Minibinder designs against a Halomonas DUF6985 domain-containing protein

The target was a DUF6985 domain-containing protein from Halomonas.

Target sequence: MKMVRGVTDGEDGLEGEVYCALFERYIPFLSLERDPDGVQHCAAYLNELDDAVIDHLCQATEHYCQTYQSESGELPREFATPREVLTHITPSLLIVPHFEKATPVVHMELECDWEPEHGMEWVVRNRHVLYVGPFNGEDPWGSFSPKAVWNFA

Starting binder sequence: MLKKGSKVKVTLEYDGETITLYPNVKLYVRRLDNVITRVGTAKFGEKPLNLAVRILPDGEATVRIFAEEPIDELKPYDKKKVKITIEKLD

Structure prediction before any mutation:
């Protein structure tokens, strides 16, 4: 099975699809600096996430959902396990930065059914979940504050 | 062409009211379904904010305001489908 397929040179960068094993589907990618090696490395890293990282992503995503529902006055959803949240979200874009150093990232935009307007963003670097929250266009190489009111990581 | 670091004038119109912001583009992302997402950093008076804009194929947009201190003047536009105008500044 090809991990990366359908690569074309688009207006905003290299475009194509990457297989995402966590969701059992191909998802779009965008390589902003037209870095085909970076695409391969980020695609591989996406499919090598360990259970600890996935569990942290799910726990943070559940917290985002619960906080959104509390703030909107809706009844909170209860998940039997944090991983149940995966059935309420849809990966929509893998954003691939320039790969100049050895550490690939997962920088992903997702749709979520509780916040359809701005969805969700994940940033994972070096086995650390750095950002989970509404899409804010985070820099995957930047610094992340655990005290930001919109970062649930 | 808008890219990270571009300076823009953004005008939002909702329910007959308008407001103008002058963001610096933080991230420019295009999605395969012809929806475009842009994020910029701005200030309203002294209050810093991020503005995320998801531009729809019909030219309207949805916006979200990310501010640690609430900005009452911007609340009517937050999480709303708005009419948007973006002008690149040099």
């Amino acid at each position: 099975m090809k991990m990366v397929r359908g690569v074309t040179d688009g207006e905003d960068g290299l475009e194509g699809e990457v297989y995402c094993a966590l969701f059992e589907r191909y998802i779009p990618f965008l390589s902003l600096e037209r870095d085909p090696d970076g695409v391969q490395h980020c695609a591989a890293y996406l499919n090598e996430l360990d259970d600890a990282v996935i569990d942290h992503l799910c726990q943070a995503t559940e917290h985002y959902c619960q906080t959104y529902q509390s703030e909107s006055g809706e009844l909170p959803r209860e998940f039997a396990t944090p991983r149940e949240v995966l059935t309420h979200i849809t990966p929509s874009l893998l954003i691939v930065p320039h790969f100049e150093k050895a550490t690939p990232v997962v920088h992903m935009e997702l749709e979520c059914d509780w916040e359809p307007e701005h969805g969700m963003e994940w940033v994972v670097r070096n086995r650390h979940v750095l950002y989970v929250g509404p899409f804010n266009g985070e820099d995957p190489w930047g610094s992340f504050s655990p005290k930001a009111v919109w970062n649930f990581a | 062409m808008l890219k990270k670091g571009s300076k823009v004038k953004v005008t939002l119109e909702y329910d007959g009211e308008t407001i103008t912001l002058y963001p610096n583009v933080k991230l420019y992302v295009r999605r395969l379904d012809n929806v475009i997402t842009r994020v910029g950093t701005a200030k309203f008076g002294e209050k810093p904010l991020n503005l995320a804009v998801r531009i729809l194929p019909d030219g309207e947009a949805t916006v979200r305001i990310f501010a640690e201190e609430p900005i009452d003047e911007l609340k009517p536009y937050d999480k709303k489908k708005v009419k948007i105008t973006i002008e690149k500044l040099d």

All structures and outcomes described here came from computational prediction, and none was measured in an experiment.

In the starting binder, R64I was predicted to reduce binding. The arginine, on strand 6, had formed a salt bridge with target E115, made a backbone hydrogen bond to H118 and rested against H118 and P134. Isoleucine is shorter and uncharged, and with it the binder could not be placed reliably on the target.

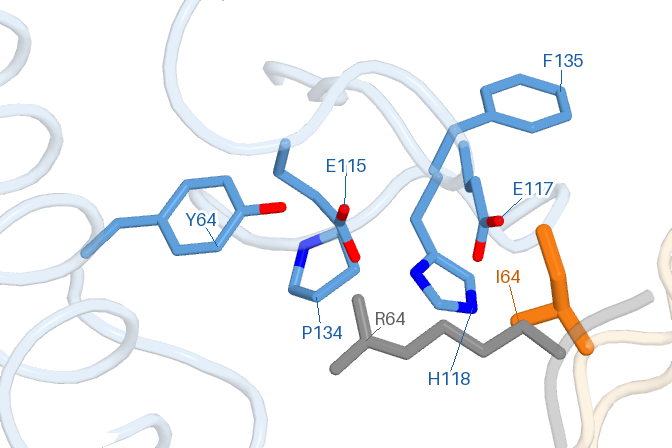
R64I near target E115, H118 and P134, with the old side chain in gray, the new one in orange and target residues in blue. Each close-up shows one of several predicted models, with close polar atoms joined by dashes; only those that persist from model to model count as bonds in the text.

Against the starting design, V63S, R64K and E68L together were predicted to make a poorer binder. V63 and R64 had hydrogen-bonded through the backbone to target H118, while the binder's loop residue E68 had only grazed target A148, V149 and W150. Lysine preserved the charge at position 64, yet the binding mode became uncertain, and no single swap could be blamed.

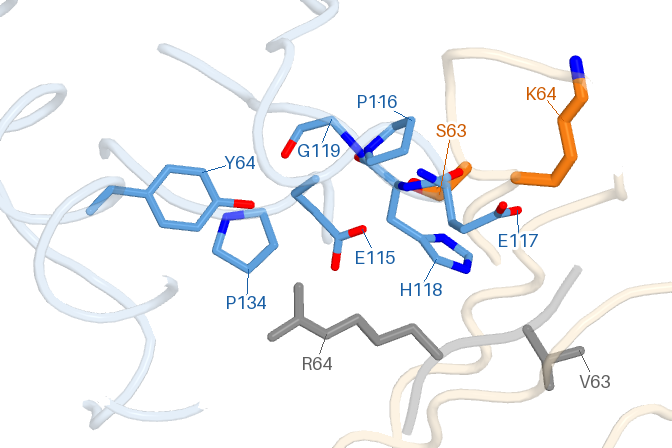
R64K and V63S, laid onto the earlier design's pose, near target E115, H118 and P134.

Relative to the starting design, L2I, L32K and F66P weakened the modelled association with the target. Binder L2 had made no lasting contact, binder L32 had lain against target P28, and F66 against target P134, N136 and W150. No dependable pose emerged. Proline removes the aromatic ring and fits poorly in most strands, making F66P a plausible but untested cause.

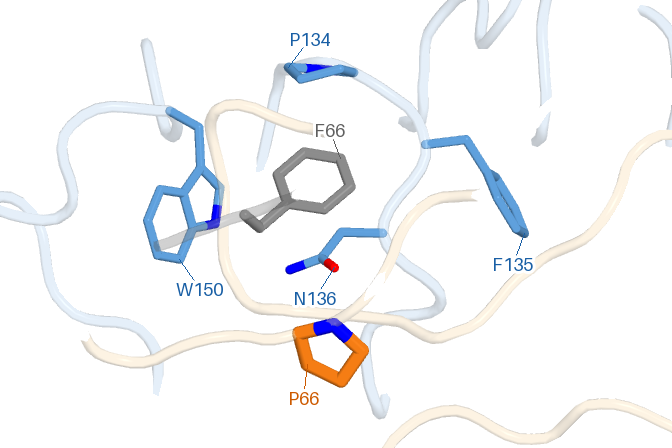
F66P, laid onto the earlier design's pose, near target P134, N136 and W150.

In the same binder, K79R reduced predicted binding. K79, on strand 7, had no persistent contact with the target, and arginine kept its positive charge. The docking nevertheless became uncertain, which the contacts did not explain.

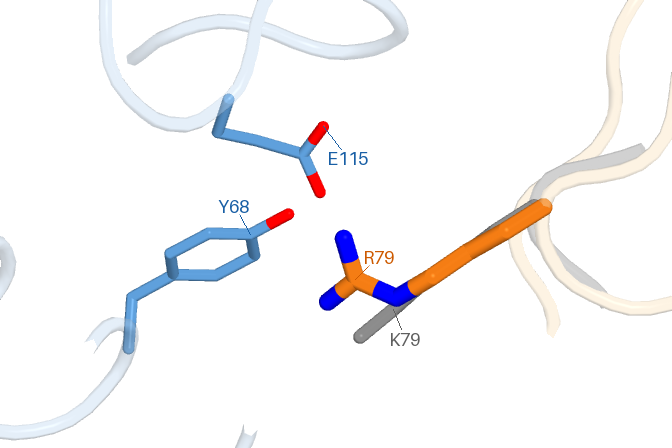
K79R, laid onto the earlier design's pose, near target Y68 and E115.

Against the starting design, still the best so far, R31K, R64L and F66M were predicted to leave a poorer binder. R31, on strand 3, had touched target L93 and formed salt bridges with E109 and E111. The other swaps removed R64's pairing with target E115 and the ring that F66 set against P134 and W150. The complex had no trustworthy pose, and the individual effects could not be separated.

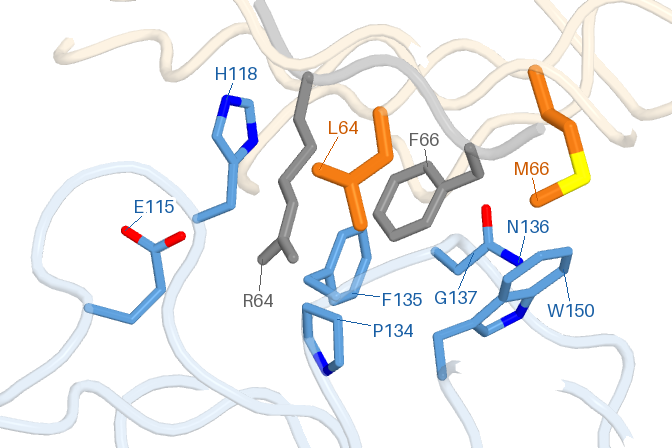
F66M and R64L, laid onto the earlier design's pose, near target E115, H118, P134 and W150.

Relative to the best design so far, T37Q greatly strengthened the predicted association. The threonine, on strand 4, had touched only target F135. Glutamine kept that contact and also reached target E109, resting against it and forming a hydrogen bond. Its longer side chain and amide donor probably suited this spot, where an aromatic ring lies near a carboxylate. Binder R54 also gained a salt bridge with E109 and K79 met target H118, while backbone hydrogen bonds around E117 and H118 rearranged. T37Q was carried forward.

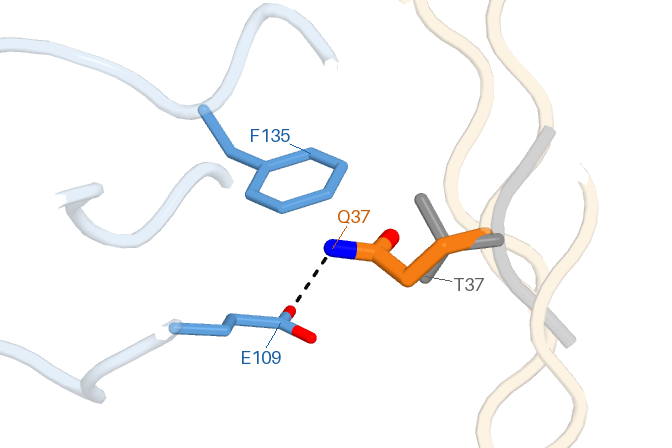
T37Q beside target E109 and F135.

In the binder carrying Q37, R64I was predicted to reduce binding sharply. Here the arginine had lain against target H118 and P134 without a steady salt bridge, yet isoleucine again left the pose unresolved. This suggested that the side chain's reach or shape mattered, apart from any charge pairing.

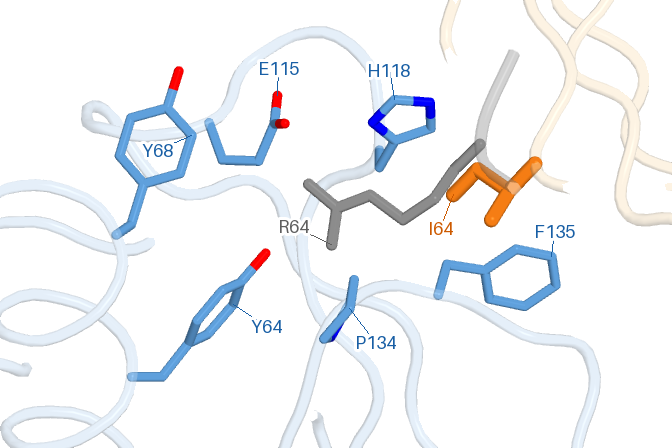
R64I near target E115, H118, P134 and F135.

Against the best design so far, V29K was predicted to make a much poorer binder. The valine, on strand 3, had nestled against target L30 and L93. With lysine, no convincing complex formed in the model, probably because a charged group is costly to bury against leucines, even with target E109 nearby.

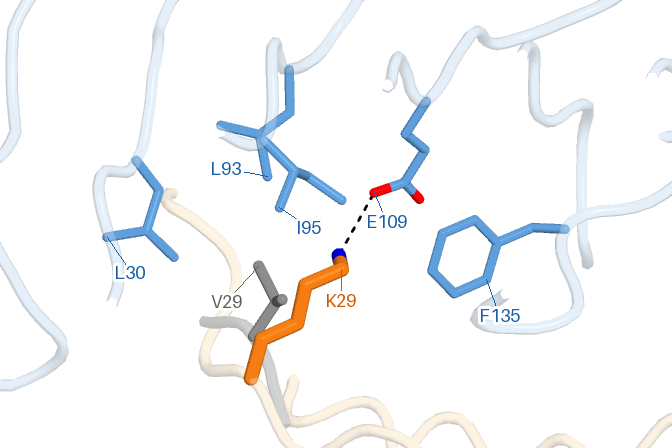
V29K near target L30, L93, I95, E109 and F135.

Relative to the best design so far, R54Q greatly weakened the computed association. From strand 5, the arginine had formed salt bridges with target E109 and E111, hydrogen-bonded to the P116 backbone and lain along E117 and H118. Glutamine only brushed those last two residues. Binder V29 also lost its hold on target L30 and L93, and Q37 sat less closely against E109. This acidic patch appeared to need a long, positively charged partner.

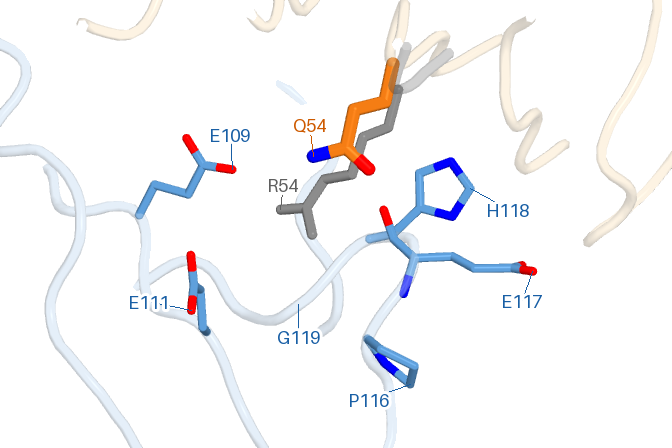
R54Q near target E109, E111, P116, E117 and H118.

In the Q37 binder, T62S boosted predicted binding. The threonine, on strand 6, had rested against target E117 and hydrogen-bonded to its backbone. Serine, which keeps the hydroxyl but lacks the methyl, also touched and hydrogen-bonded to E117. Backbone-mediated hydrogen bonds returned between binder R54 and target E117 and between binder R64 and target H118, though the V29 contact with target L30 and the K79 contact with H118 were lost. The smaller residue may have let this target loop settle differently. T62S joined T37Q in the best design so far.

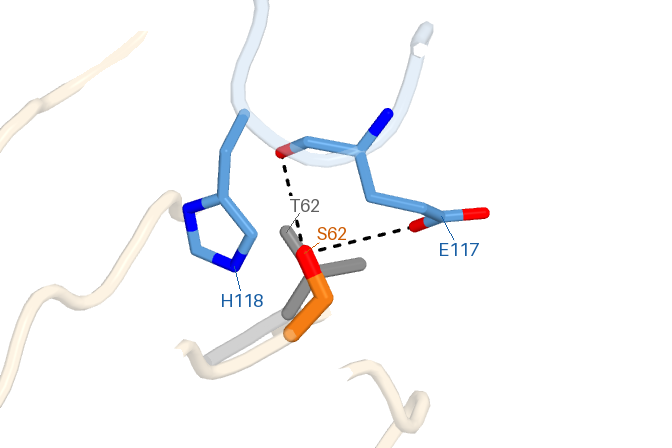
T62S beside target E117 and H118.

Against this new best design, R64I was predicted to leave a far poorer binder. The arginine had been making a backbone hydrogen bond to target H118 and touching H118 and P134. Once more the isoleucine version found no reliable placement, so neither of the accepted swaps had made room for a short, branched side chain here.

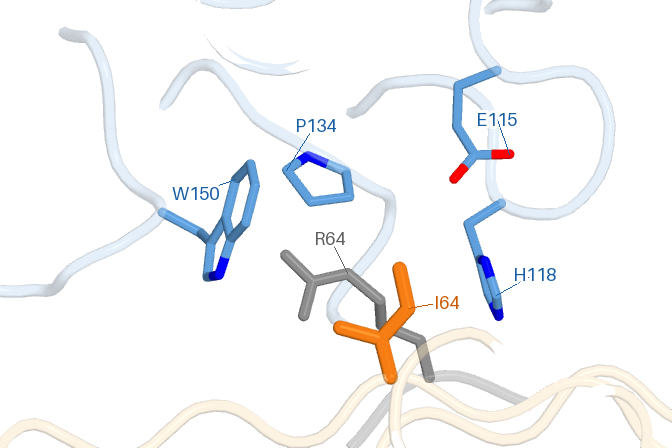
R64I near target E115, H118, P134 and W150.

Relative to the best design so far, A52L strongly weakened the predicted association. The alanine, on strand 5, had only skimmed target H118 and F135. Leucine made fuller contact with F135, and binder R30 came against target D12, but V29, R31 and Q37 lost close contact with target L93, S92 and E109, respectively. The extra bulk may have propped the surfaces apart, gaining a local contact at its neighbors' expense.

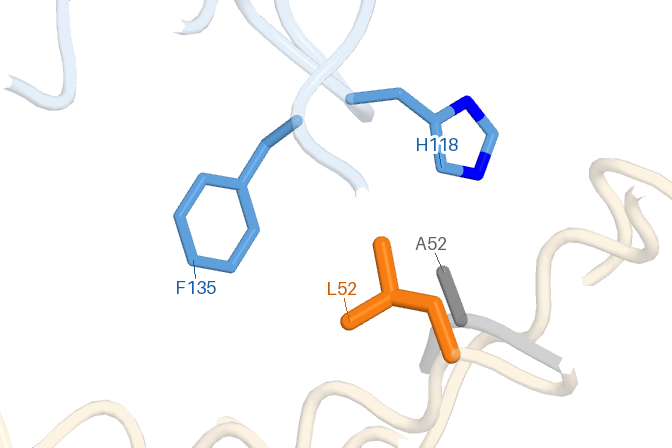
A52L beside target H118 and F135.

In the binder with Q37 and S62, A67S was predicted to reduce binding. This loop position made only glancing contact with target W150, whether as alanine or serine. The added hydroxyl found no target partner, and the contacts gave no clear reason for the decline.

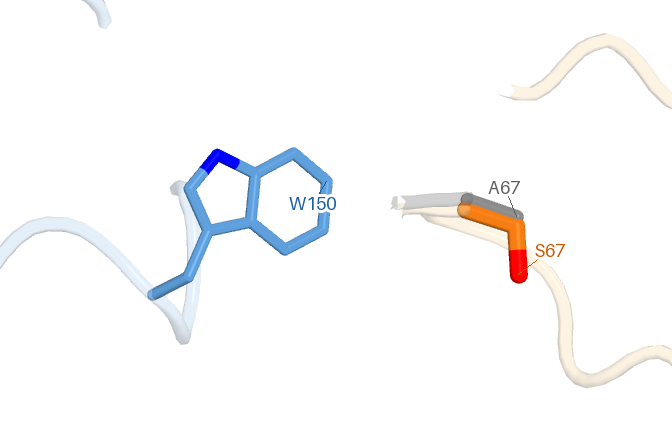
A67S near target W150.

Against the best design so far, K26Y was predicted to produce a much poorer binder. The lysine, on strand 3, had hydrogen-bonded to the backbone of target G137, and with tyrosine the binding mode became uncertain. A flexible, positive side chain probably suited this loop, which continues into the acidic E138 and D139, better than a bulky neutral ring.

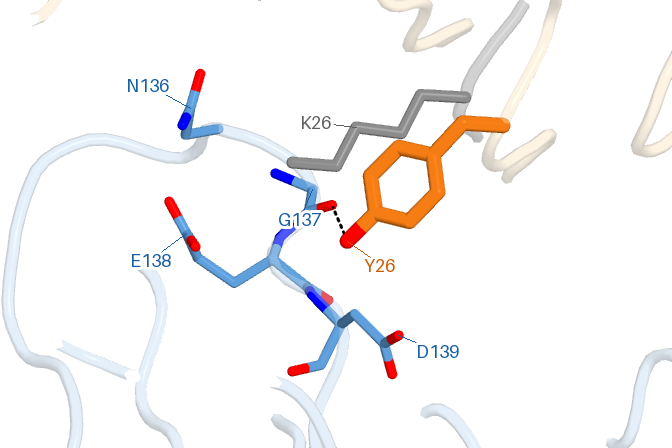
K26Y near target N136, G137, E138 and D139.

Relative to the best design so far, V29Y, L32P and S62T together strengthened the modelled association. Binder V29 had touched only target L93, whereas tyrosine spread across target L30, L32, L93, I95 and F135 and hydrogen-bonded to E109. Its ring could cover the nonpolar patch while its hydroxyl met the acid, a plausible contrast with lysine at this position. In the nearby binder loop, L32P kept the contact with target P28 and traded E15 for L93. S62T restored the original threonine and its hydrogen bond to the target E117 backbone.

Elsewhere, binder R30 gained a backbone hydrogen bond to target D12 and K81 a salt bridge with E117. Binder L27 lost touch with target F135, R31 with S92, and R54 no longer bonded to the E117 backbone. The tyrosine's contacts were the most conspicuous change, but no swap was tested separately in this design. All three were carried forward.

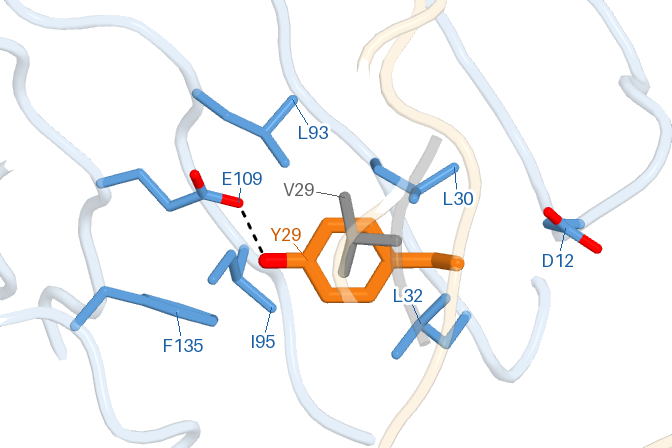
V29Y among target L30, L32, L93, I95, E109 and F135.

In this updated binder, T62V, R64F and F66D together were predicted to reduce binding. Valine touched target E117 and H118 but lacked the hydroxyl for threonine's hydrogen bond. F64 kept the contact with target P134 and exchanged H118 for N136 and W150, partly taking over the surface F66 had covered. D66 hydrogen-bonded to target N136, but gave up P134, F135 and W150 and placed a negative charge near E138. The binder's E68 contact with W150 and K81 salt bridge also disappeared. Charge repulsion and the lost hydroxyl may both have contributed, and the swaps were not kept.

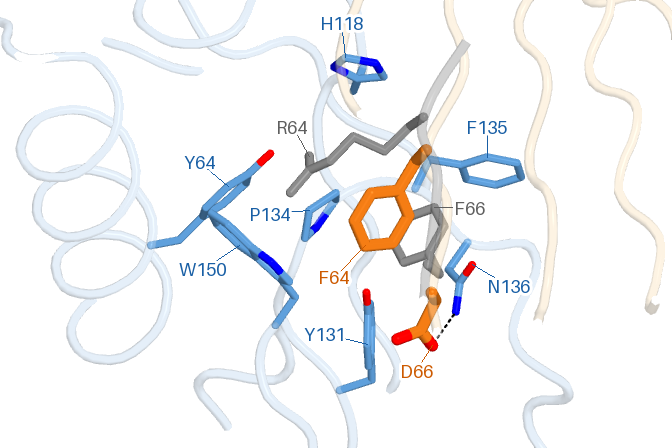
R64F and F66D near target H118, P134, F135, N136 and W150.

The best design overall carried V29Y, L32P and T37Q, with position 62 back at threonine. It had a confidently modelled interface and was predicted to bind far better than the starting design.

Final binder sequence: MLKKGSKVKVTLEYDGETITLYPNVKLYYRRPDNVIQRVGTAKFGEKPLNLAVRILPDGEATVRIFAEEPIDELKPYDKKKVKITIEKLD

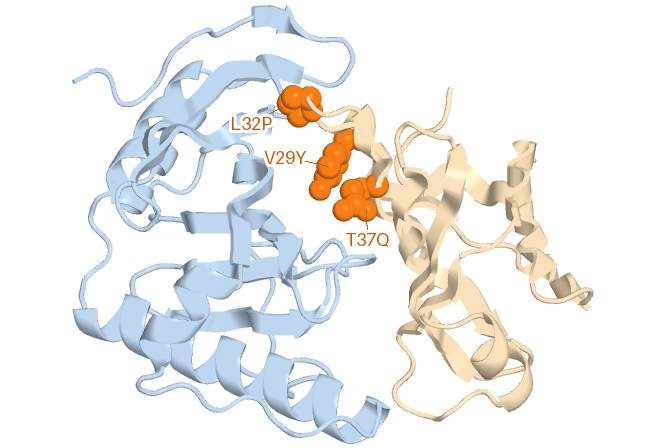
The final complex, with the target in pale blue, the binder in pale orange and side chains that differ from the start as orange spheres.

The predictions favored a binder that served both the target's acidic pair, E109 and E111, and the nonpolar surface beside it. Long, positive side chains at binder positions 31 and 54 paired with the acids, and glutamine at 37 linked E109 with F135, giving the largest single gain. Tyrosine at 29 covered the patch around target L30, L93 and I95, with proline at 32 against P28, although these two were only assessed as part of a combination.

Along the target loops, the models favored lysine at binder position 26 by G137, a small hydroxyl-bearing residue at 62 by E117, and arginine at 64 against H118 and P134. Phenylalanine at 66 covered target P134, F135 and W150, and every design that replaced it fared worse, though always alongside other swaps. The predictions argued against lysine at 29, glutamine at 54, isoleucine at 64, added bulk at 52, tyrosine at 26 and, less certainly, an acid near target E138. They also favored leaving binder A67 and K79 alone, for reasons the contacts did not reveal.